# Side-chain requirements of a minibinder against a CsgH-like domain

The binder studied here covers a surface formed largely of β-strands on its target, a CsgH-like domain-containing protein from Hyphomicrobiales. An exposed strand can offer a partner both backbone hydrogen bonds and side chains to pack against. All structures and binding effects described here are computed, and none is measured.

Target sequence: MSGLRTTFVTGFAIAVAVFLNCTRAQLSSAAEPTMAIGCQIRVTPQNDMLRLEAVANGRASATGTYRFEILKQSSTGTSQNVQSGAFTLDADRDAILTTVVLDGSARGHYRARLTLDSKEFGSVSCVSP

Starting minibinder, 67 residues: MEKKIKIKFPDQEVEFLYESNGKAKVFKDKNKRKLRLETYSDDGKLIGKVEIELPSPDEDFTLEEEE

Computed backbone of the complex, before any changes:
């Protein structure tokens, strides 16, 4: 029983830090690749706008095509943007394929999907949020 | 009726789908570094704005509207 008292005091301060760190770690750990190549959609606030970067990454070089789909559904309306093109990925060097900036009404009201169809490794996809 | 605007560059293609009763406007930055697509509802409200950053300020493109 005596160990519980020491744990309570230390646990209180640690629990607050662990909770905040777990929240941050969950957000940052979503991009780990399990294959030779992977993808990521990087979202950055930009004043009253949202910046979305379509990124290819991995430990292997690859070539192929990408498709970046963004669906926005907000109180002001619905729109969809689809981009496609060729990509070249060098091993261990992230490739930014395209960048899209959405207006502020997109916050909490969009879905984005990035798909890479590589010649070497087949298809991978990722989403945001 | 859904409409499509297709914008072609040497290395990529952009498609934008919007409602047939609305309007879409395409703007090119002075220095050819950005394209902006604005979509509006049929009552004139802005429903979306997409800016696409170009890899080169001299990038050529073609604009096609389908359906």
């Amino acid at each position: 029983m005596s160990g519980l008292r020491t744990t309570f005091v230390t646990g209180f301060a640690i629990a607050v830090a662990v909770f905040l760190n777990c929240t941050r770690a969950q957000l940052s750990s979503a991009a780990e690749p399990t294959m030779a190549i992977g993808c990521q959609i990087r979202v950055t606030p930009q004043n009253d706008m949202l910046r979305l970067e379509a990124v290819a990454n991995g430990r292997a070089s690859a070539t192929g095509t990408y498709r970046f789909e963004i669906l926005k559904q907000s109180s002001t309306g619905t729109s969809q943007n689809v981009q496609s093109g060729a990509f070249t990925l060098d091993a261990d060097r992230d490739a930014i394929l395209t960048t899209v900036v959405l207006d502020g009404s997109a916050r909490g009201h969009y879905r984005a999907r990035l798909t890479l169809d590589s010649k070497e490794f087949g298809s991978v996809s990722c989403v945001s949020p | 009726m859904e409409k499509k605007i297709k914008i072609k560059f040497p290395d990529q293609e952009v498609e934008f789908l919007y409602e047939s009763n609305g309007k879409a406007k395409v703007f090119k930055d002075k220095n050819k570094r950005k394209l902006r697509l604005e979509t509006y509802s049929d009552d004139g409200k802005l429903i979306g704005k997409v800016e696409i950053e170009l890899p080169s300020p001299d990038e050529d493109f073609t604009l096609e509207e389908e359906e």

Initially, the binder's second strand runs along target residues 80 to 85. Binder Glu13, Glu15 and Leu17 pair through the backbone with target Ser84, Val82 and Gln80, while binder Gln12, Val14 and Phe16 rest against target Gly85, Gln83 and Asn81. In the binder's fifth strand, the Ile47 backbone hydrogen-bonds to target Lys72. Each round makes substitutions in the current lead, the best binder so far.

## 1. Positions 17, 50 and 53

Isoleucine in place of Leu17, threonine in place of Val50 and proline in place of Glu53 seem inconsequential for predicted binding. Position 17 keeps its contacts, while Thr50 and Pro53 settle against target Val100 and Thr98 without evident benefit. The starting design remains the lead.

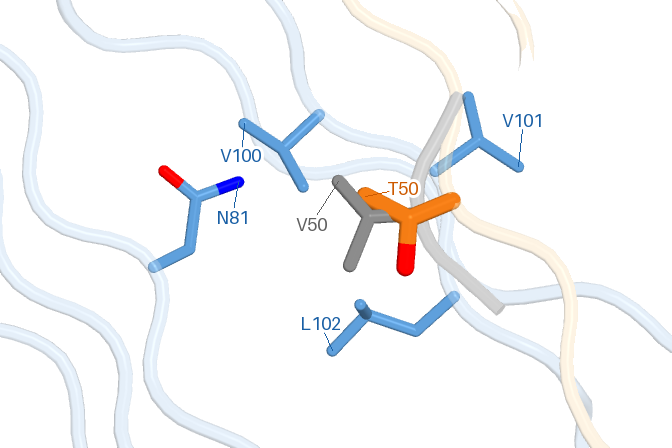
Threonine (orange) in place of Val50 (gray), with target Asn81, Val100, Val101 and Leu102 (blue). Dashes in these pictures mark polar contacts in a single prediction; a bond that most other predictions lack is treated as absent in the text.

## 2. Positions 51 and 53

Aspartate in place of Glu51 with arginine in place of Glu53 is neutral for modelled binding. The new residues pair with the backbone of target Val101 and Thr99, so additional pairing need not bring improvement. Neither is kept.

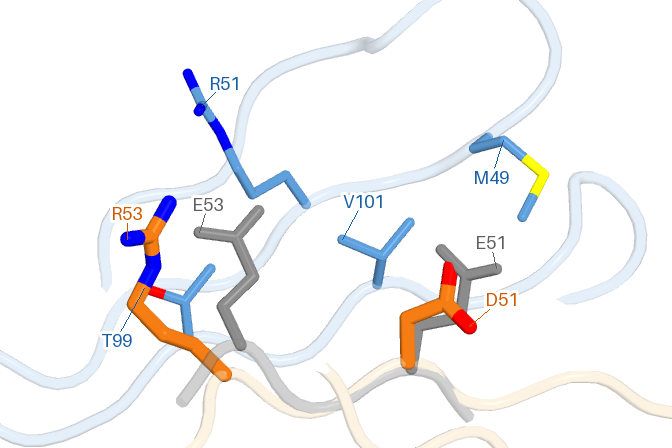
Aspartate and arginine in place of Glu51 and Glu53, with target Met49, Arg51, Thr99 and Val101.

## 3. Positions 47 and 50

The variant with asparagine in place of Ile47 and serine in place of Val50 is predicted to bind much like the current lead, which stands. The pose shifts, position 47 loses its bond to target Lys72, and both new residues only graze the target.

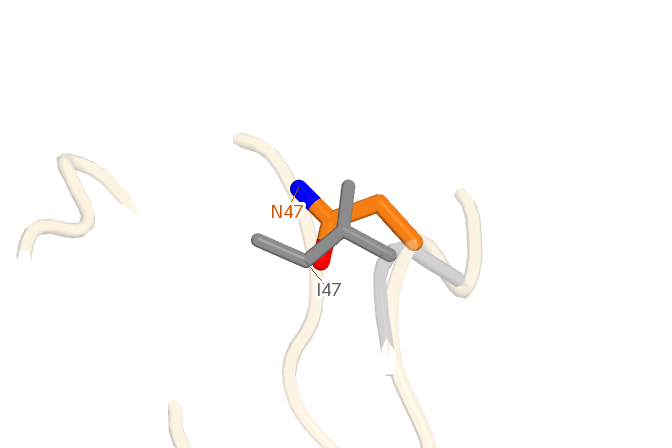
Asparagine in place of Ile47, with the old binder superimposed on the new pose.

## 4. Positions 15 and 49

With tryptophan in place of Glu15 and histidine in place of Lys49, computed affinity comes out about even. Position 15 trades backbone pairing with target Val82 for packing, and His49 meets target Met49 and Asp103. Gains and losses may cancel, and the lead is unchanged.

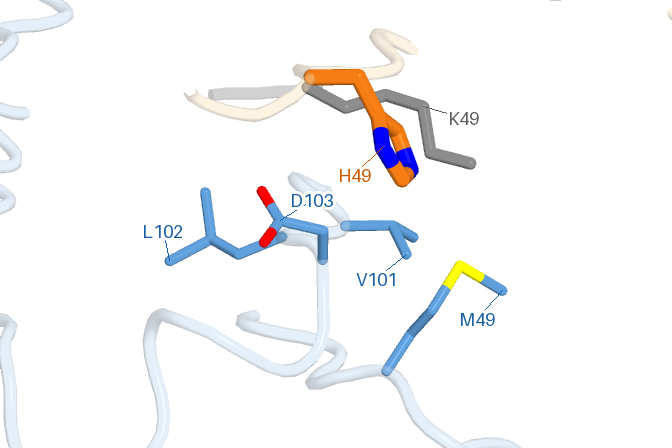
Histidine in place of Lys49, with target Met49, Val101, Leu102 and Asp103, the old binder overlaid on the new pose.

## 5. Positions 14, 46 and 52

For phenylalanine in place of both Val14 and Leu46, with alanine in place of Ile52, the prediction is, in a word, worse. The variant cannot be placed reliably on the target, so contacts cannot explain the decline. It is set aside.

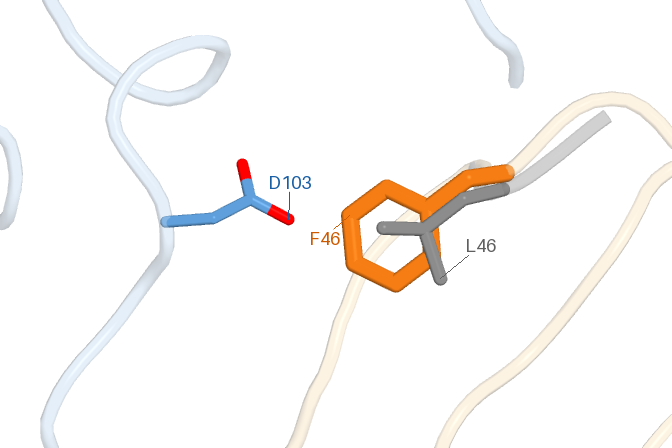
Phenylalanine in place of Leu46, with target Asp103, the variant overlaid on the earlier pose.

## 6. Positions 14, 17 and 50

Modelling leucine in place of Val14, valine in place of Leu17 and threonine in place of Val50 suggests better binding. Leu14 still lies against target Gln83, Val17 keeps only the backbone pairing with target Gln80, and Thr50 now packs against target Leu102. Threonine brings no gain in round 1, so the credit stays with the combination, which becomes the current lead.

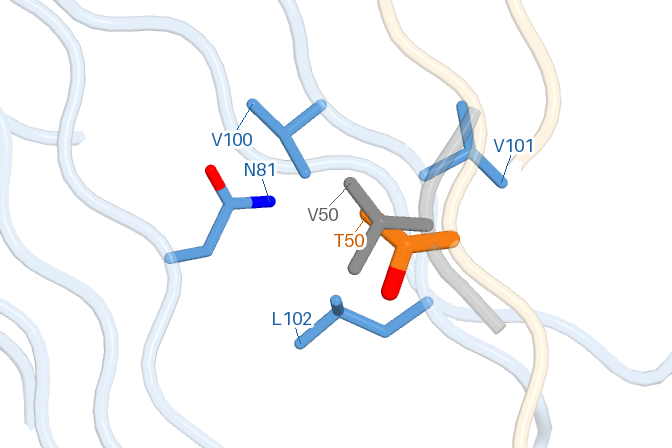
Threonine in place of Val50, with target Asn81, Val100, Val101 and Leu102.

## 7. Positions 48 and 53

Glutamate in place of Gly48 with proline in place of Glu53 appears favorable to predicted binding. Where glycine offers almost nothing, Glu48 hydrogen-bonds to target Ser79 and Asn81 and lies across target Val100 and Leu102, while binder Ile47 gains backbone pairing with target Asp103. These gains plausibly outweigh losing the salt bridge to target Arg51 and the pairing with target Thr99 that Glu53 makes after round 6. Both substitutions are carried forward.

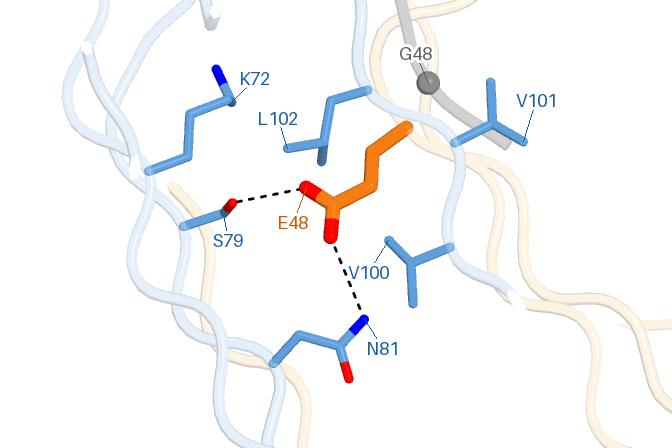
Glutamate in place of Gly48, with target Ser79, Asn81, Val100 and Leu102, the old binder overlaid on the new pose.

## 8. Positions 11, 48 and 49

Leucine in place of Asp11, arginine in place of Glu48 and tyrosine in place of Lys49 severely hurt modelled binding and are discarded. Position 11 loses its pairing with target Ala86, and position 48 loses target Ser79 and Val100. A new hydrogen bond from Tyr49 to target Gln46 apparently cannot compensate.

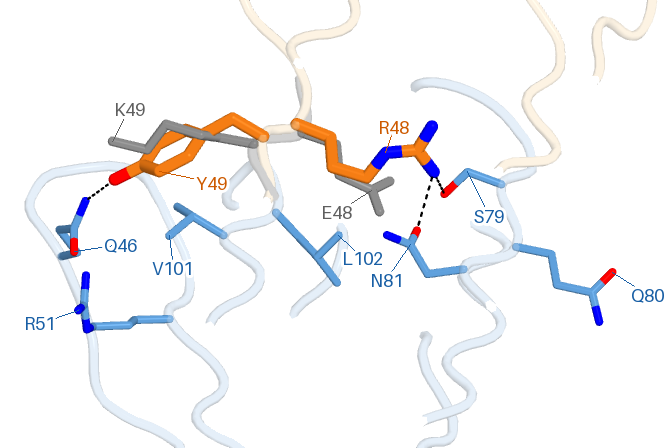
Arginine and tyrosine in place of Glu48 and Lys49, with target Gln46, Ser79, Asn81, Val101 and Leu102.

## 9. Positions 14 and 19

The variant with tyrosine in place of Leu14 and histidine in place of Glu19 is predicted to bind more weakly than the current lead. The larger ring at 14 contacts target Tyr66 instead of Gln83, and His19 touches target Thr78 without the former backbone pairing. Either could be responsible, and neither is kept.

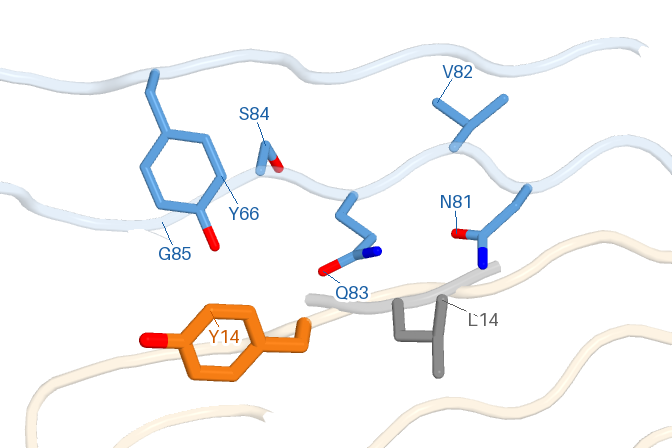
Tyrosine in place of Leu14, with target Tyr66 and Asn81 through Gly85.

## 10. Positions 16 and 19

With glutamine in place of Phe16 and proline in place of Glu19, computed affinity comes out far ahead. Phenylalanine only rests on target Ser79 and Asn81, whereas Gln16 hydrogen-bonds to target Asn81 and the Gln80 backbone, as an amide can on a polar patch. Pro19, lacking a backbone NH, gives up pairing with target Thr78. Their contributions are not separated, and both enter the lead.

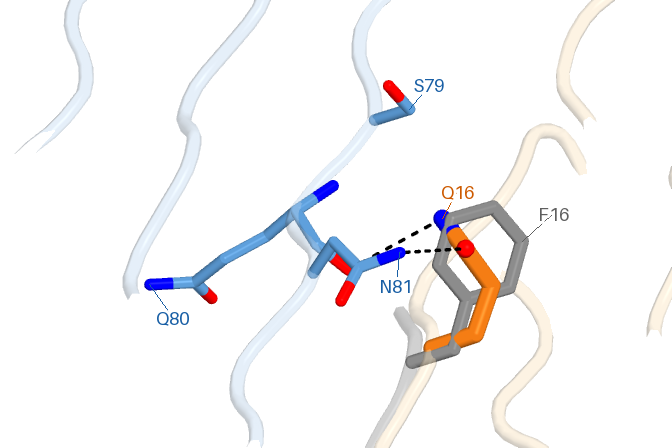
Glutamine in place of Phe16, with target Ser79, Gln80 and Asn81.

## 11. Positions 13, 15 and 47

For proline in place of Glu13, lysine in place of Glu15 and methionine in place of Ile47, the prediction is far worse. Met47 retains its backbone pairing, but pairing with target Val82, Ser84 and Ala86 disappears. Proline within the paired stretch is a likely, though unisolated, cause. The lead stands.

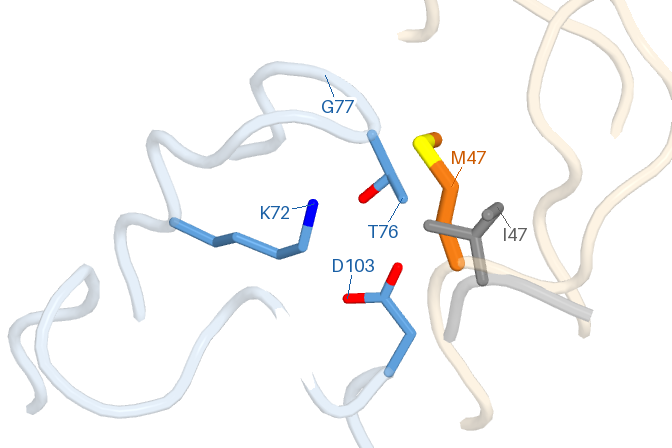
Methionine in place of Ile47, with target Lys72, Thr76, Gly77 and Asp103.

## 12. Positions 12 and 46

Modelling methionine in place of Gln12 and phenylalanine in place of Leu46 suggests poorer binding. Met12 adds contact with target Gln83, and Phe46 spreads over target Val101 to Asp103, while binder Ile47 leaves target Thr76. The contacts do not clearly explain the decline, and the pair is dropped.

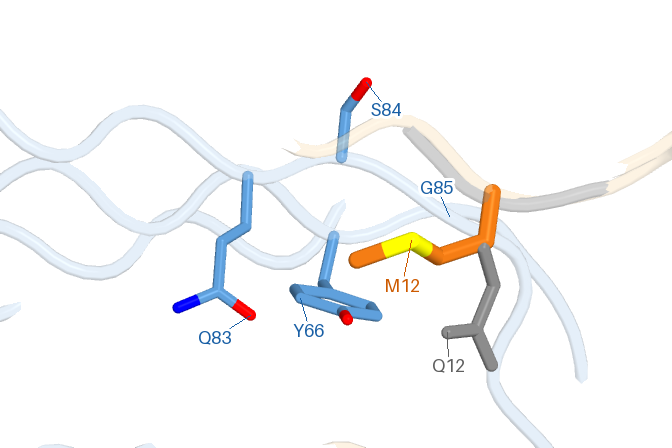
Methionine in place of Gln12, with target Tyr66 and Gln83 through Gly85, the old binder overlaid on the new pose.

## 13. Positions 46, 48 and 51

Methionine in place of Leu46, lysine in place of Glu48 and glycine in place of Glu51 seem highly unfavorable to predicted binding and are rejected. No reliable pose emerges. Reversing the charge at 48, or loosening the strand with glycine opposite target Thr99, could contribute, but this is conjecture.

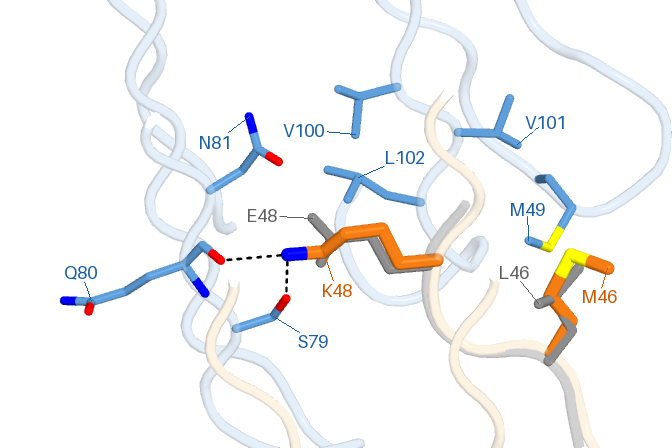
Lysine and methionine in place of Glu48 and Leu46, with target Met49, Ser79, Asn81, Val100 and Leu102.

## 14. Positions 11 and 16

Asparagine in place of Asp11 with leucine in place of Gln16 is neutral for modelled binding, leaving the lead unchanged. Asn11 still pairs with target Ala86, and Leu16 touches target Asn81 without glutamine's hydrogen bonds. Those bonds therefore look dispensable, and round 10 may owe more to removing phenylalanine or introducing Pro19.

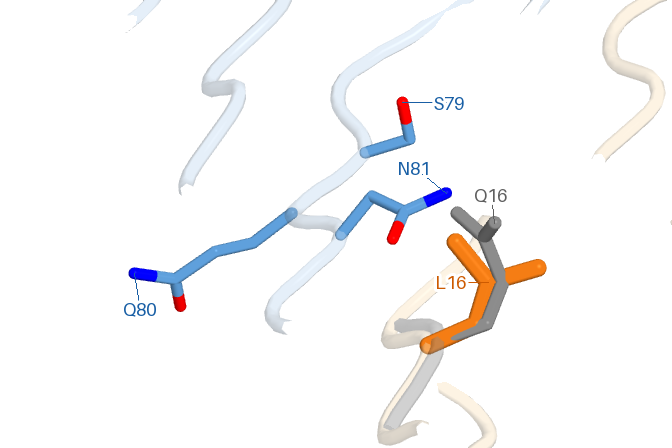
Leucine in place of Gln16, with target Ser79, Gln80 and Asn81.

## 15. Position 48

The variant with asparagine in place of Glu48 is predicted to be a weaker binder than the current lead. The shorter, neutral side chain still touches target Leu102 but loses target Ser79, Asn81 and Val100. This single substitution isolates the value of Glu48, probably its reach, its charge or both, and glutamate stays.

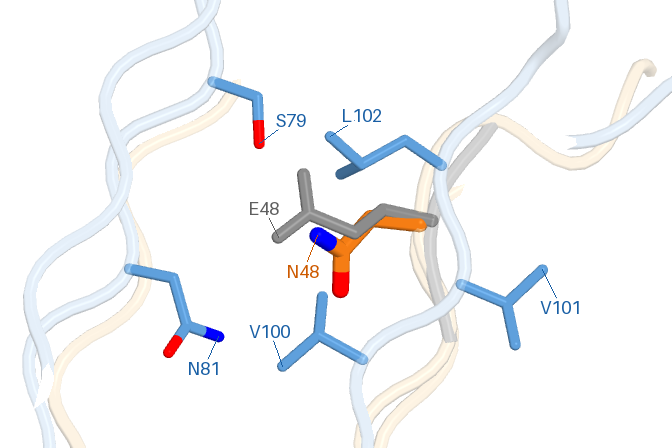
Asparagine in place of Glu48, with target Ser79, Asn81 and Val100 through Leu102.

## 16. Position 2

With arginine in place of Glu2, computed affinity comes out about even. Either residue merely brushes target Thr78 from the binder's first strand, which presumably makes the charge unimportant. Glu2 is retained.

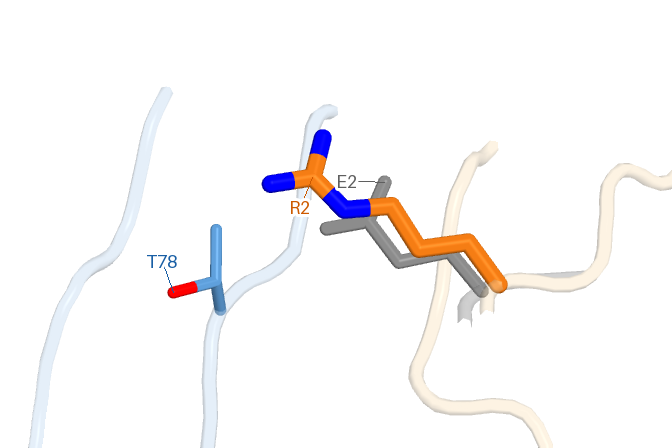
Arginine in place of Glu2, with target Thr78.

## 17. Positions 17, 48 and 49

For phenylalanine in place of Val17, isoleucine in place of Glu48 and glutamine in place of Lys49, predicted binding is much worse. Positions 17 and 49 keep their backbone pairing, but the nonpolar Ile48 side chain cannot hydrogen-bond to target Ser79 or Asn81. This agrees with round 15, although the other substitutions may add to the loss. None is kept.

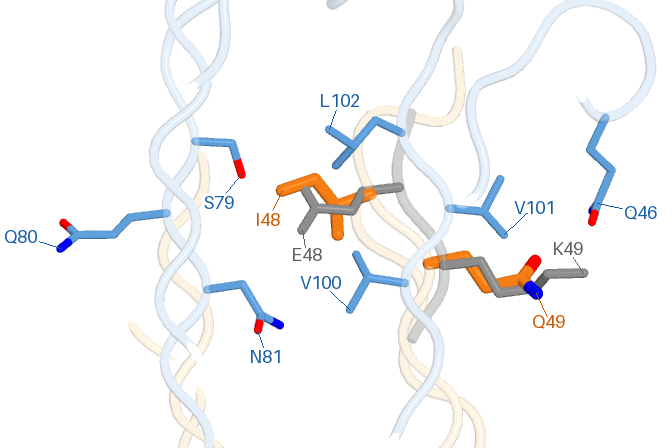
Isoleucine and glutamine in place of Glu48 and Lys49, with target Ser79, Asn81, Val101 and Leu102.

## 18. Position 11

Modelling glutamine in place of Asp11 suggests essentially unchanged binding. This loop residue adds packing against target Ala86 and preserves the backbone bond, which may be what matters here. Asp11 stays.

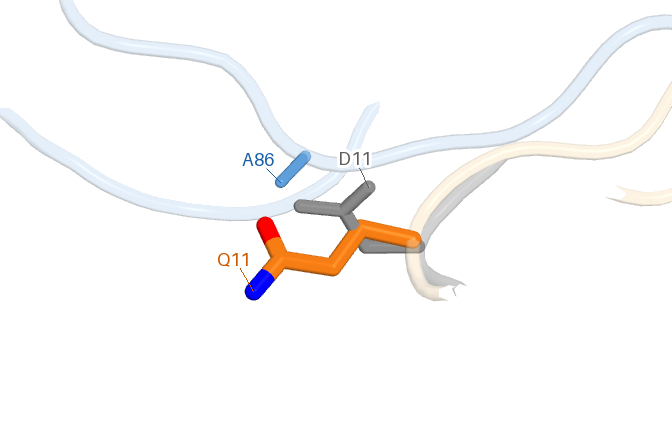
Glutamine in place of Asp11, with target Ala86.

## 19. Position 36

Isoleucine in place of Arg36 appears favorable to predicted binding and is adopted. Neither residue makes lasting target contact from the binder's fourth strand, so the effect is presumably indirect, perhaps through isoleucine's preference for strands or the removal of a positive charge. Binder Glu51 gains a salt bridge with target Arg51, although binder Lys34 also approaches that like charge and binder Lys49 loses packing against target Val101.

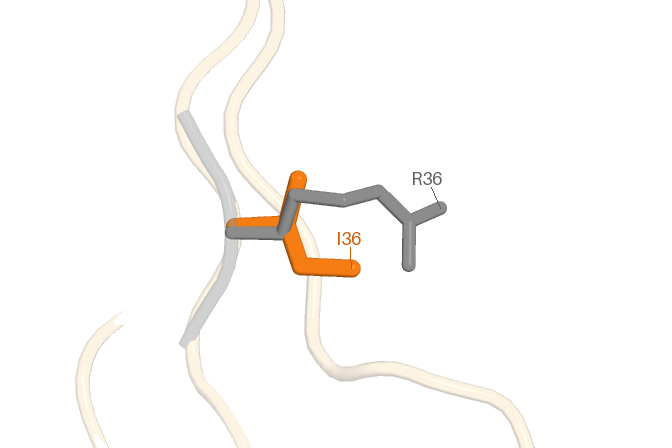
Isoleucine in place of Arg36 in the binder.

## The resulting design and what the target favors

The best design overall is that of round 19, with a confidently modelled interface and far better predicted binding than the start. It carries Leu14, Gln16, Val17, Pro19, Ile36, Glu48, Thr50 and Pro53.

Final sequence: MEKKIKIKFPDQELEQVYPSNGKAKVFKDKNKRKLILETYSDDGKLIEKTEIPLPSPDEDFTLEEEE

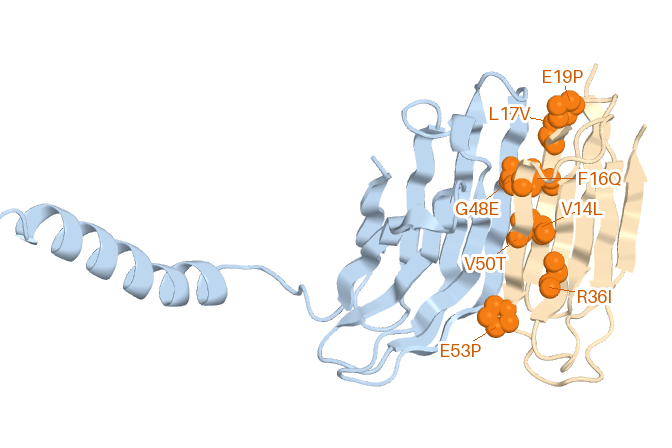
The final complex, with the target pale blue, the binder pale orange and side chains that differ from the start as orange spheres.

The predictions favor backbone pairing along two target strands. Binder positions 11, 13, 15 and 17 meet target Ala86, Ser84, Val82 and Gln80, and binder positions 47, 49 and 51 meet target Asp103, Val101 and Thr99. The clearest side-chain preference is glutamate at binder position 48, which spans both strands, hydrogen-bonding to target Ser79 and Asn81 while covering target Val100 and Leu102. Isoleucine at 36 is also favored over arginine in its own right.

Evidence from combined substitutions points to moderately sized binder side chains elsewhere: leucine at 14 against target Gln83, glutamine or leucine at 16 against target Asn81, leucine at 46 against target Met49, and threonine at 50 beside target Asn81 and Val100. Binder position 11 accepts several polar residues, and position 2 either charge. The predictions argue against replacing Glu48 and, less certainly, against aromatic rings at 14 or 46, proline at 13 and glycine at 51. Proline appears acceptable just beyond the paired stretches, at 19 and 53.